# Design review: a minibinder for a Flexivirga flavin oxidoreductase

The binder covers a patch of this flavin oxidoreductase where two stretches of strand and loop, distant in sequence, lie together. The binder has 69 residues and presents two helices to that surface. All structures and binding outcomes here are computed predictions, not laboratory measurements.

Target sequence: MSESAVDPDLRAAFRNAVFSTWVICAADGPRPVGFTAISVVSVSVEPPLVSFNLSRTSSSRPTIERTGRISLHLLADHQDHLARRFAGDRRARFASSDHWHWHPDGLPGLRDVAVRLTAEVAGSFDAGDSLVITARVTDQQRGQGNPLLHHAGTYRALDHTPSLVLQEESA

Starting binder: NEEKKEELEKEFKKLIKQLGAVSDELKEVKKKRKENGDDDEDEKEEIKLQTQADQLQAQIQAVAEKLES

Here is the predicted structure of the unmutated complex.
């Protein structure tokens, strides 16, 4: 991540924020791309929309723009290695088949993730050094496990200490 | 060459379609086993279909890797 284009005060302000960790994938036929994202949020229930930020220089951007279809993978808390892989050298991202497969929808599927969404790009908005992408969710698959979090430059699991607020709604 | 690349892309699309069909059959067999209880023939059918899906996955990956070279 380049520091030359980012306001230092904004970085400091967000360092202690917690984000869920996703990997977003696309494919041009048999040519997969993907990258690690900490900006995935739910935007709307009806229609079902999500958003995420996409760097203008992302190697995944041309494929996403041309094909308009993506898969989004909420990583499980044991998958920090995948988060690093898809944030690193693009040549390594899909080099091994141990962590991913071709899903029947023609997009990459990451193994054992907490959630997989399939979506179609709905909009793109200029946002300085990035684009804000909105996408309409067309399918979802829920897996097992707790999410991988990102905090202060590190990947972390959820704290399992119970909270009375979270436990209040028993069946 | 371009003829070989076109042939491989056609094969990739064919294999993805076959994987979808096997995936649908797997869903049906798993549903049948859940509703009717386990028997030997349904278990054997699920194993057969899973093996086919695994083989298709390997073929898809091999074709995709050839297209990247």
């Amino acid at each position: 991540m380049s520091e030359s284009a980012v306001d230092p005060d904004l970085r400091a302000a967000f360092r202690n924020a917690v984000f869920s960790t996703w990997v977003i994938c696309a494919a041009d036929g048999p040519r997969p791309v993907g990258f690690t994202a900490i900006s995935v949020v739910s935007v709307s229930v009806e229609p079902p929309l999500v958003s995420f930020n996409l760097s203008r220089t992302s190697s995944s951007r041309p494929t996403i723009e041309r094909t308009g279809r993506i898969s989004l993978h909420l990583l499980a808390d044991h998958q920090d290695h995948l988060a690093r892989r898809f944030a690193g050298d693009r040549r390594a991202r899909f080099a091994s088949s141990d962590h991913w497969h071709w899903h029947p929808d023609g997009l990459p599927g990451l193994r054992d993730v907490a959630v997989r969404l399939t979506a179609e790009v709905a909009g793109s908005f200029d946002a300085g050094d990035s684009l804000v992408i909105t996408a309409r969710v067309t399918d979802q698959q829920r897996g097992q496990g707790n999410p991988l979090l990102h905090h202060a430059g590190t990947y972390r699991a959820l704290d399992h200490t119970p909270s009375l607020v979270l436990q209040e709604e028993s069946a | 060459n371009e003829e070989k690349k076109e042939e491989l892309e056609k094969e990739f699309k064919k294999l993805i379609k076959q994987l979808g069909a096997v995936s649908d059959e797997l869903k049906e067999v798993k549903k049948k086993r859940k509703e009717n209880g386990d028997d030997d023939e349904d278990e054997k059918e699920e194993i057969k279909l899973q093996t086919q899906a695994d083989q298709l996955q390997a073929q898809i990956q091999a074709v995709a890797e050839k297209l990247e070279s």

One stretch of the target runs from Asp28 to Pro32, the other from Ser97 to Gly106. Each variant is built on, and compared with, the best design so far, called the working design.

## Glutamate in place of Phe12, leucine in place of Ile60

The predicted hold on the target is much looser. Phe12, on the binder's first helix, lies against the target's Gly29, Pro30 and Trp102, which also meets Ile60 from the second helix. The variant has no reliable pose. Charge probably suits this nonpolar spot poorly, though the edits are not separated.

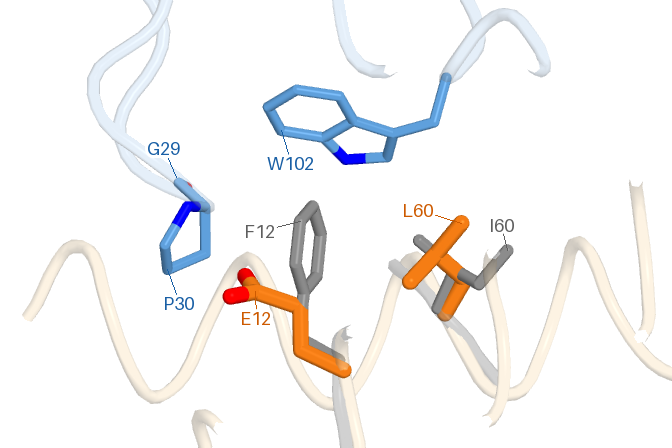
Glutamate at 12 and leucine at 60, laid onto the earlier pose near Gly29, Pro30 and Trp102, with old side chains gray, new ones orange and target residues blue. Throughout, dashed lines are the polar contacts of just the one model drawn; the description keeps to bonds found in a majority of the models.

## Leucine in place of Phe12, threonine in place of Ile60

Predicted binding worsens sharply, and again no dependable pose emerges. Both replacements are smaller, so together they may leave too little nonpolar surface against the target's Trp102.

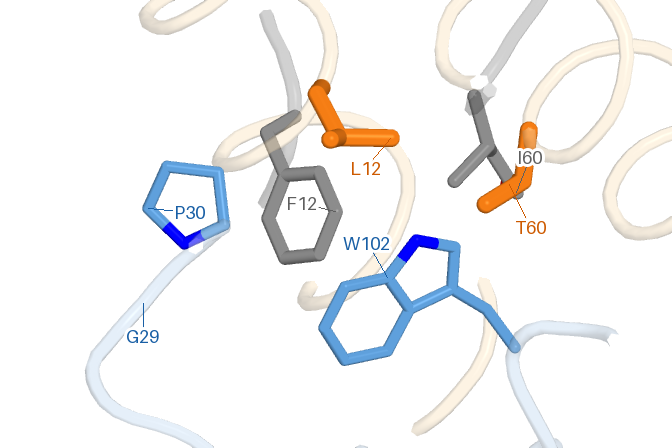
Leucine at 12 and threonine at 60, with the target's Gly29, Pro30 and Trp102.

## Aspartate in place of both Glu43 and Gln57

With these edits, the hold is expected to loosen. Binder Glu43 has no steady target contact, whereas Gln57 rests against the target's His101 and Trp102 and hydrogen-bonds to the Trp102 backbone. The variant's placement is uncertain. Position 57 is the likelier cause, since a charged aspartate cannot donate a hydrogen bond as an amide can.

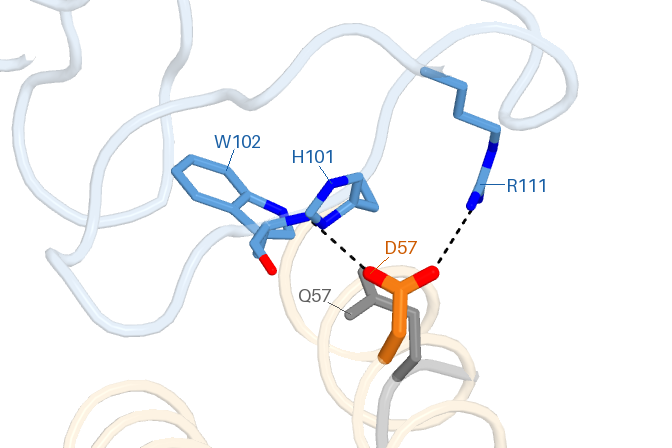
Aspartate at 57, with the target's His101, Trp102 and Arg111.

## Leucine in place of Glu68

For this edit, predicted binding is steady. Glu68, near the binder's end, only grazes the target's Pro30. Leucine settles against the target's Arg31 without evident benefit, so it is not kept.

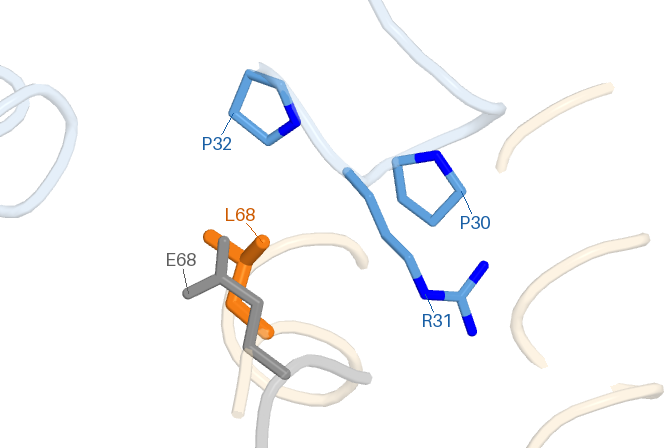
Leucine at 68, with the target's Pro30, Arg31 and Pro32.

## Alanine in place of Gly20, asparagine in place of Gln57

The computed outcome is a wash. Alanine, like glycine, just brushes the target's Pro104. The shorter Asn57 lacks the backbone hydrogen bond and only skims the target's His101 and Trp102, suggesting that this bond is dispensable. Neither edit is kept.

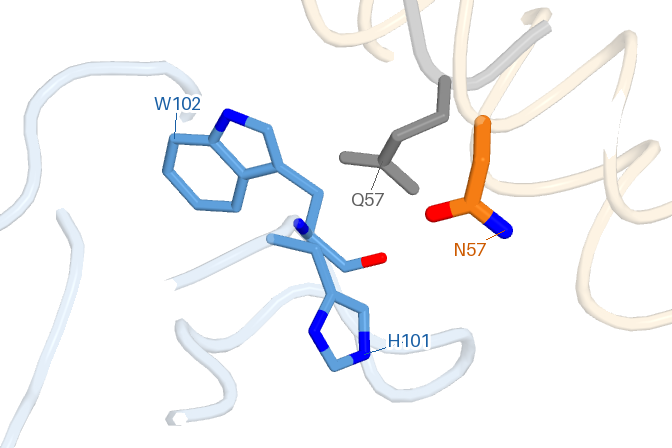
Asparagine at 57, with the target's His101 and Trp102.

## Tyrosine in place of Ala53, leucine in place of Ile60

Predicted affinity comes out ahead. Ala53 has no steady partner, but the longer tyrosine hydrogen-bonds to the target's His101. Leu60 stays against Trp102, and binder Val63 now meets the target's Pro30. Added reach or a better nonpolar fit could explain the gain. Both edits enter the working design.

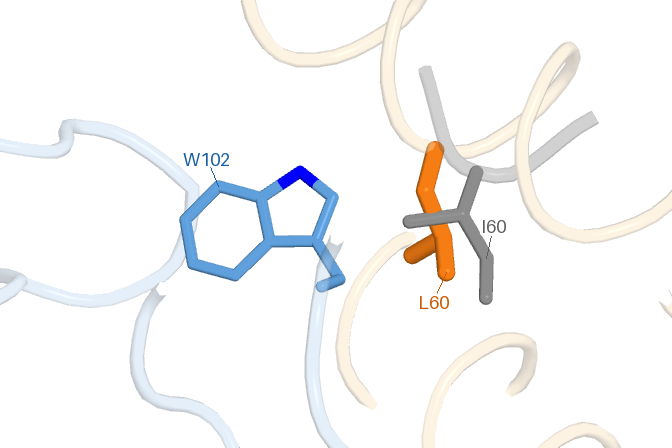
Leucine at 60, with the target's Trp102.

## Threonine in place of Phe12

The modelled hold is far looser, with no trustworthy pose. This edit isolates position 12: a small polar side chain apparently cannot stand in for a ring that spans the target's Gly29, Pro30 and Trp102.

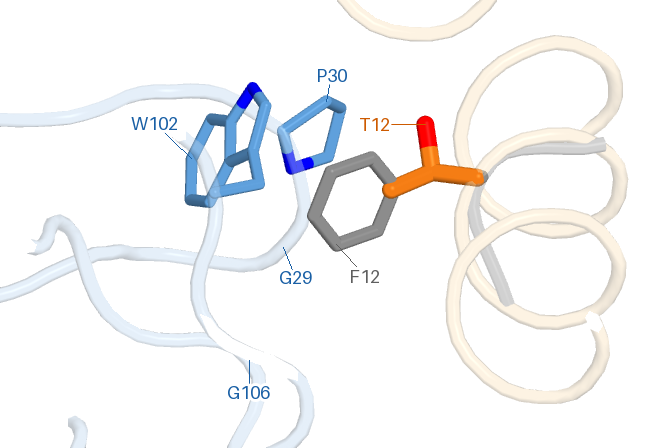
Threonine at 12, laid onto the earlier pose near the target's Gly29, Pro30, Trp102 and Gly106.

## Asparagine in place of Phe12, arginine in place of Gln61

Predicted binding worsens. Asn12 still meets the target's Gly29 and Pro30 but misses Trp102, which binder Ile16 now touches. Gln61 lies against the target's Ser97 and Trp100, whereas arginine keeps only Ser97. Each edit gives up a tryptophan contact, and either could contribute.

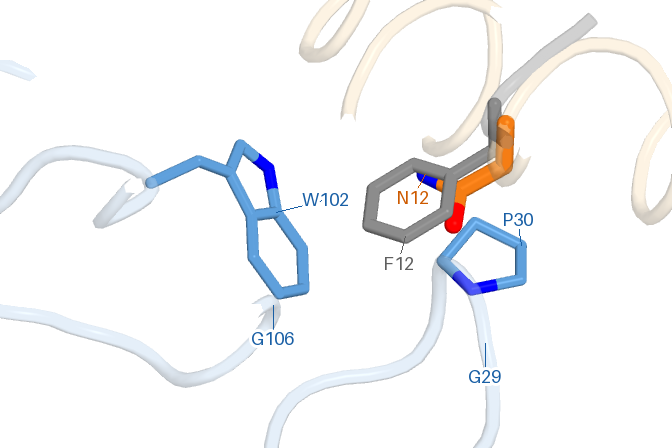
Asparagine at 12, with the target's Gly29, Pro30, Trp102 and Gly106.

## Proline in place of Phe12

With proline present, the hold is expected to loosen greatly. No reliable pose remains. Proline removes the aromatic surface facing the target's Gly29, Pro30 and Trp102, and may also distort the first helix.

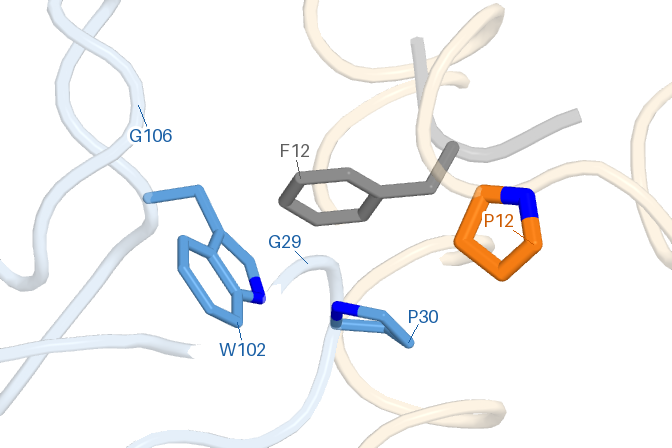
Proline at 12, with the target's Gly29, Pro30, Trp102 and Gly106.

## Phenylalanine in place of Gln57, glutamate in place of Gln61

For this pair, predicted binding is much lower, and the binder cannot be placed with confidence. Gln57 normally hydrogen-bonds to the target's Trp102 backbone, while Gln61 adjoins Ser97 and Trp100. Bulk at 57, charge at 61, or both may be responsible.

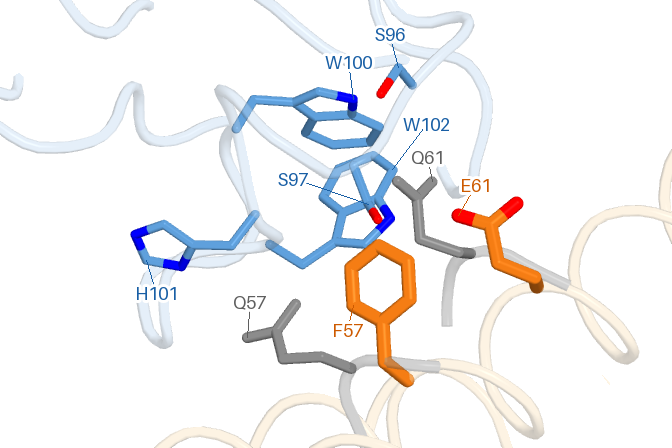
Phenylalanine at 57 and glutamate at 61, with the target's Ser96, Ser97, Trp100, His101 and Trp102.

## Alanine in place of Leu67

The computed outcome is a large gain. Leu67, late in the second helix, rests on the target's Pro30, and alanine meets both Pro30 and Arg31. Binder Glu9 meanwhile leaves Pro30 and nears the target's like-charged Asp28. The smaller side chain plausibly lets the helix seat closer. Ala67 joins the working design.

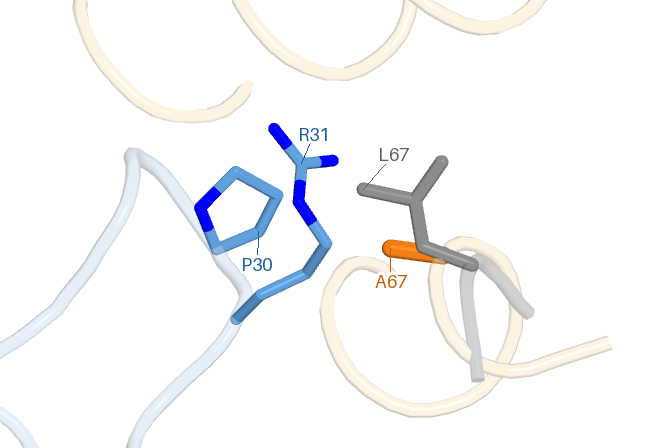
Alanine at 67, with the target's Pro30 and Arg31.

## Aspartate in place of Glu9, threonine in place of Ala64

Predicted affinity comes out ahead. Asp9 keeps both the salt bridge to the target's Arg31 and the proximity to Asp28. Ala64 scarcely reaches the target's Pro30 and Trp102, but threonine hydrogen-bonds to the Pro30 backbone and to Trp102 while resting against Pro32. Binder Lys5 also gains contact with Arg31, and Gln57 with His101. Threonine's link between the two stretches is a plausible explanation, though it is not tested alone. Both edits are carried forward.

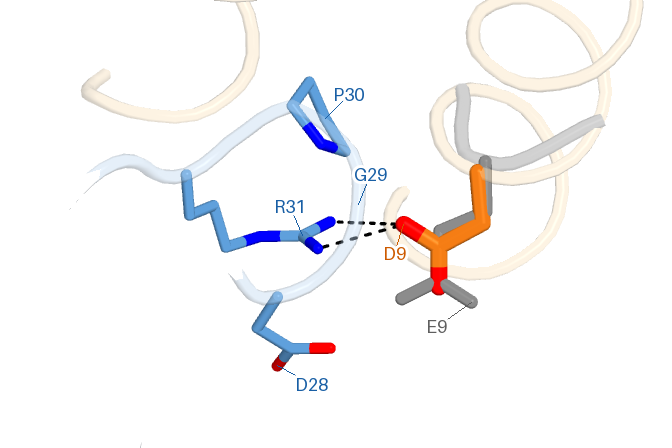
Aspartate at 9, with the target's Asp28, Gly29, Pro30 and Arg31.

## Arginine in place of Lys5, phenylalanine in place of Gln61

The predicted hold is neither tighter nor looser. Like lysine, Arg5 sits against the target's positive Arg31. It adds a salt bridge to Asp28 but also approaches the target's Arg66. Phe61 extends glutamine's contacts with Ser97 and Trp100 to His101 and Trp102, while binder Gln57 loses His101. These trades may cancel, and neither edit is kept.

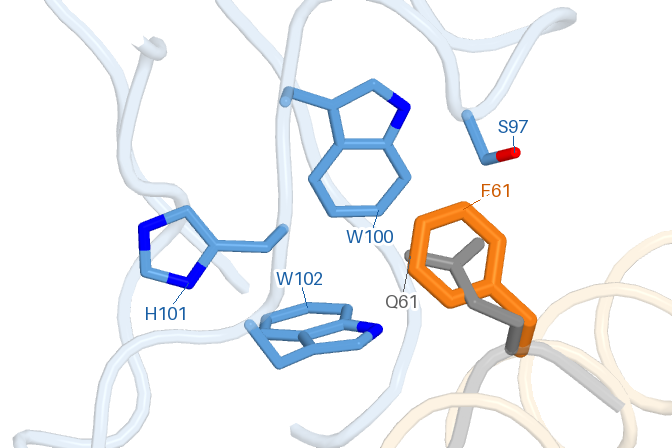
Phenylalanine at 61, with the target's Ser97, Trp100, His101 and Trp102.

## Leucine in place of Phe12, glutamine in place of Ile16

Predicted binding worsens sharply. Leu12 retains the target's Gly29 and Pro30 but loses Trp102. Ile16 lies against the target's Gly106, whereas glutamine only grazes Gly106 and Trp102. Binder Ser23 gains contact with Pro104 and Asp9 moves from Asp28, but these shifts apparently cannot offset the lost nonpolar fit.

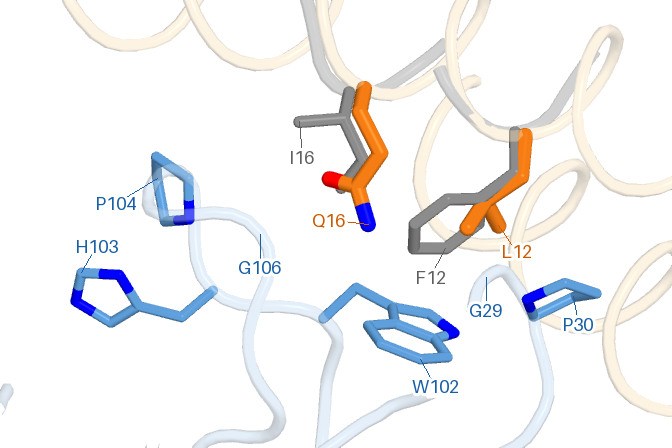
Leucine at 12 and glutamine at 16, with the target's Gly29, Pro30, Trp102, His103, Pro104 and Gly106.

## Arginine in place of both Lys5 and Lys30

With these edits, the hold is expected to stay level. Binder position 30 has no steady target contact with either side chain. Arg5 again pairs with the target's Asp28 while close to Arg31 and Arg66. The working design stands.

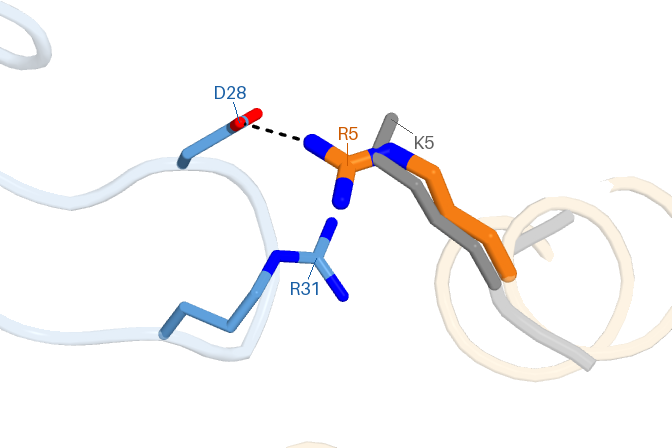
Arginine at 5, with the target's Asp28 and Arg31.

## Arginine in place of Lys5, asparagine in place of Gln57

For this pair, predicted binding is steady. Arg5 bridges to the target's Asp28 beside Arg31, and binder Asp9 withdraws from Asp28. This time Asn57 preserves glutamine's contacts with His101 and Trp102, including the backbone hydrogen bond. Binder Tyr53 hydrogen-bonds to His101 and Ser23 meets Pro104, without net benefit. Neither edit is kept.

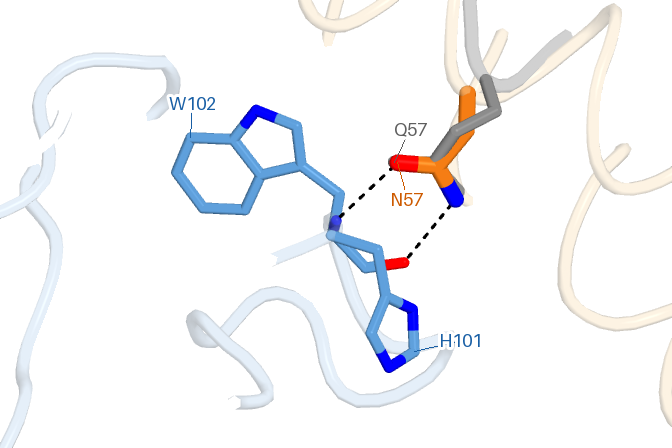
Asparagine at 57, with the target's His101 and Trp102.

## Arginine in place of Lys5

The computed outcome is a wash. Arginine alone gains the salt bridge to the target's Asp28, and binder Asp9 moves away from that residue. Arg5 still lies against the target's Arg31, whose repulsion may limit any benefit. Lys5 stays.

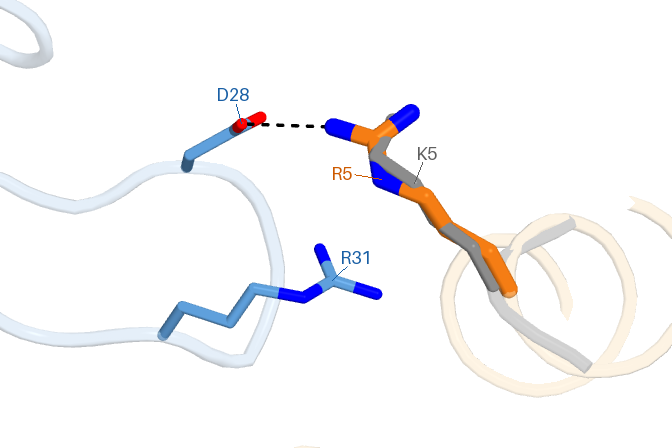
Arginine at 5, with the target's Asp28 and Arg31.

## The resulting design

The best design carries Asp9, Tyr53, Leu60, Thr64 and Ala67. It is predicted to bind far better than the start, with a confidently modelled interface.

Final binder: NEEKKEELDKEFKKLIKQLGAVSDELKEVKKKRKENGDDDEDEKEEIKLQTQYDQLQAQLQAVTEKAES

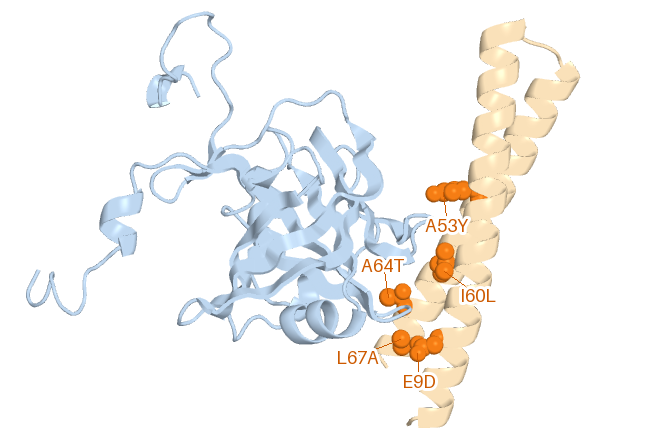
The whole final complex, with the target pale blue, the binder pale orange and side chains that differ from the start as orange spheres.

## What this target wants

The predictions favor nonpolar cover over the target's Gly29, Pro30 and Trp102, above all from binder Phe12. Every variant replacing it fares worse, including those with threonine or proline as the only edit. Binder Leu60 supports it on Trp102, Val63 meets Pro30, and Ile16 and Leu19 cover Gly106 and Pro104.

Near the target's Pro30 to Pro32, the predictions favor compact side chains. Alanine at binder position 67 is the clearest single gain, and Thr64 supplies hydrogen bonds as part of a favorable pair. Tyr53 also arrives in a favorable pair, but its bond to His101 is not a steady feature of the final interface.

Binder position 57 accepts either neutral amide, and 61 appears to accept glutamine or phenylalanine. An acidic residue at 9 maintains the salt bridge to the target's Arg31, while the extra contacts from Arg5 or Leu68 bring no predicted gain. Avoid replacing Phe12, and be wary of polar residues at 16 or 60, charge at 57 or 61, and bulk at 57, although those warnings rest on combined edits.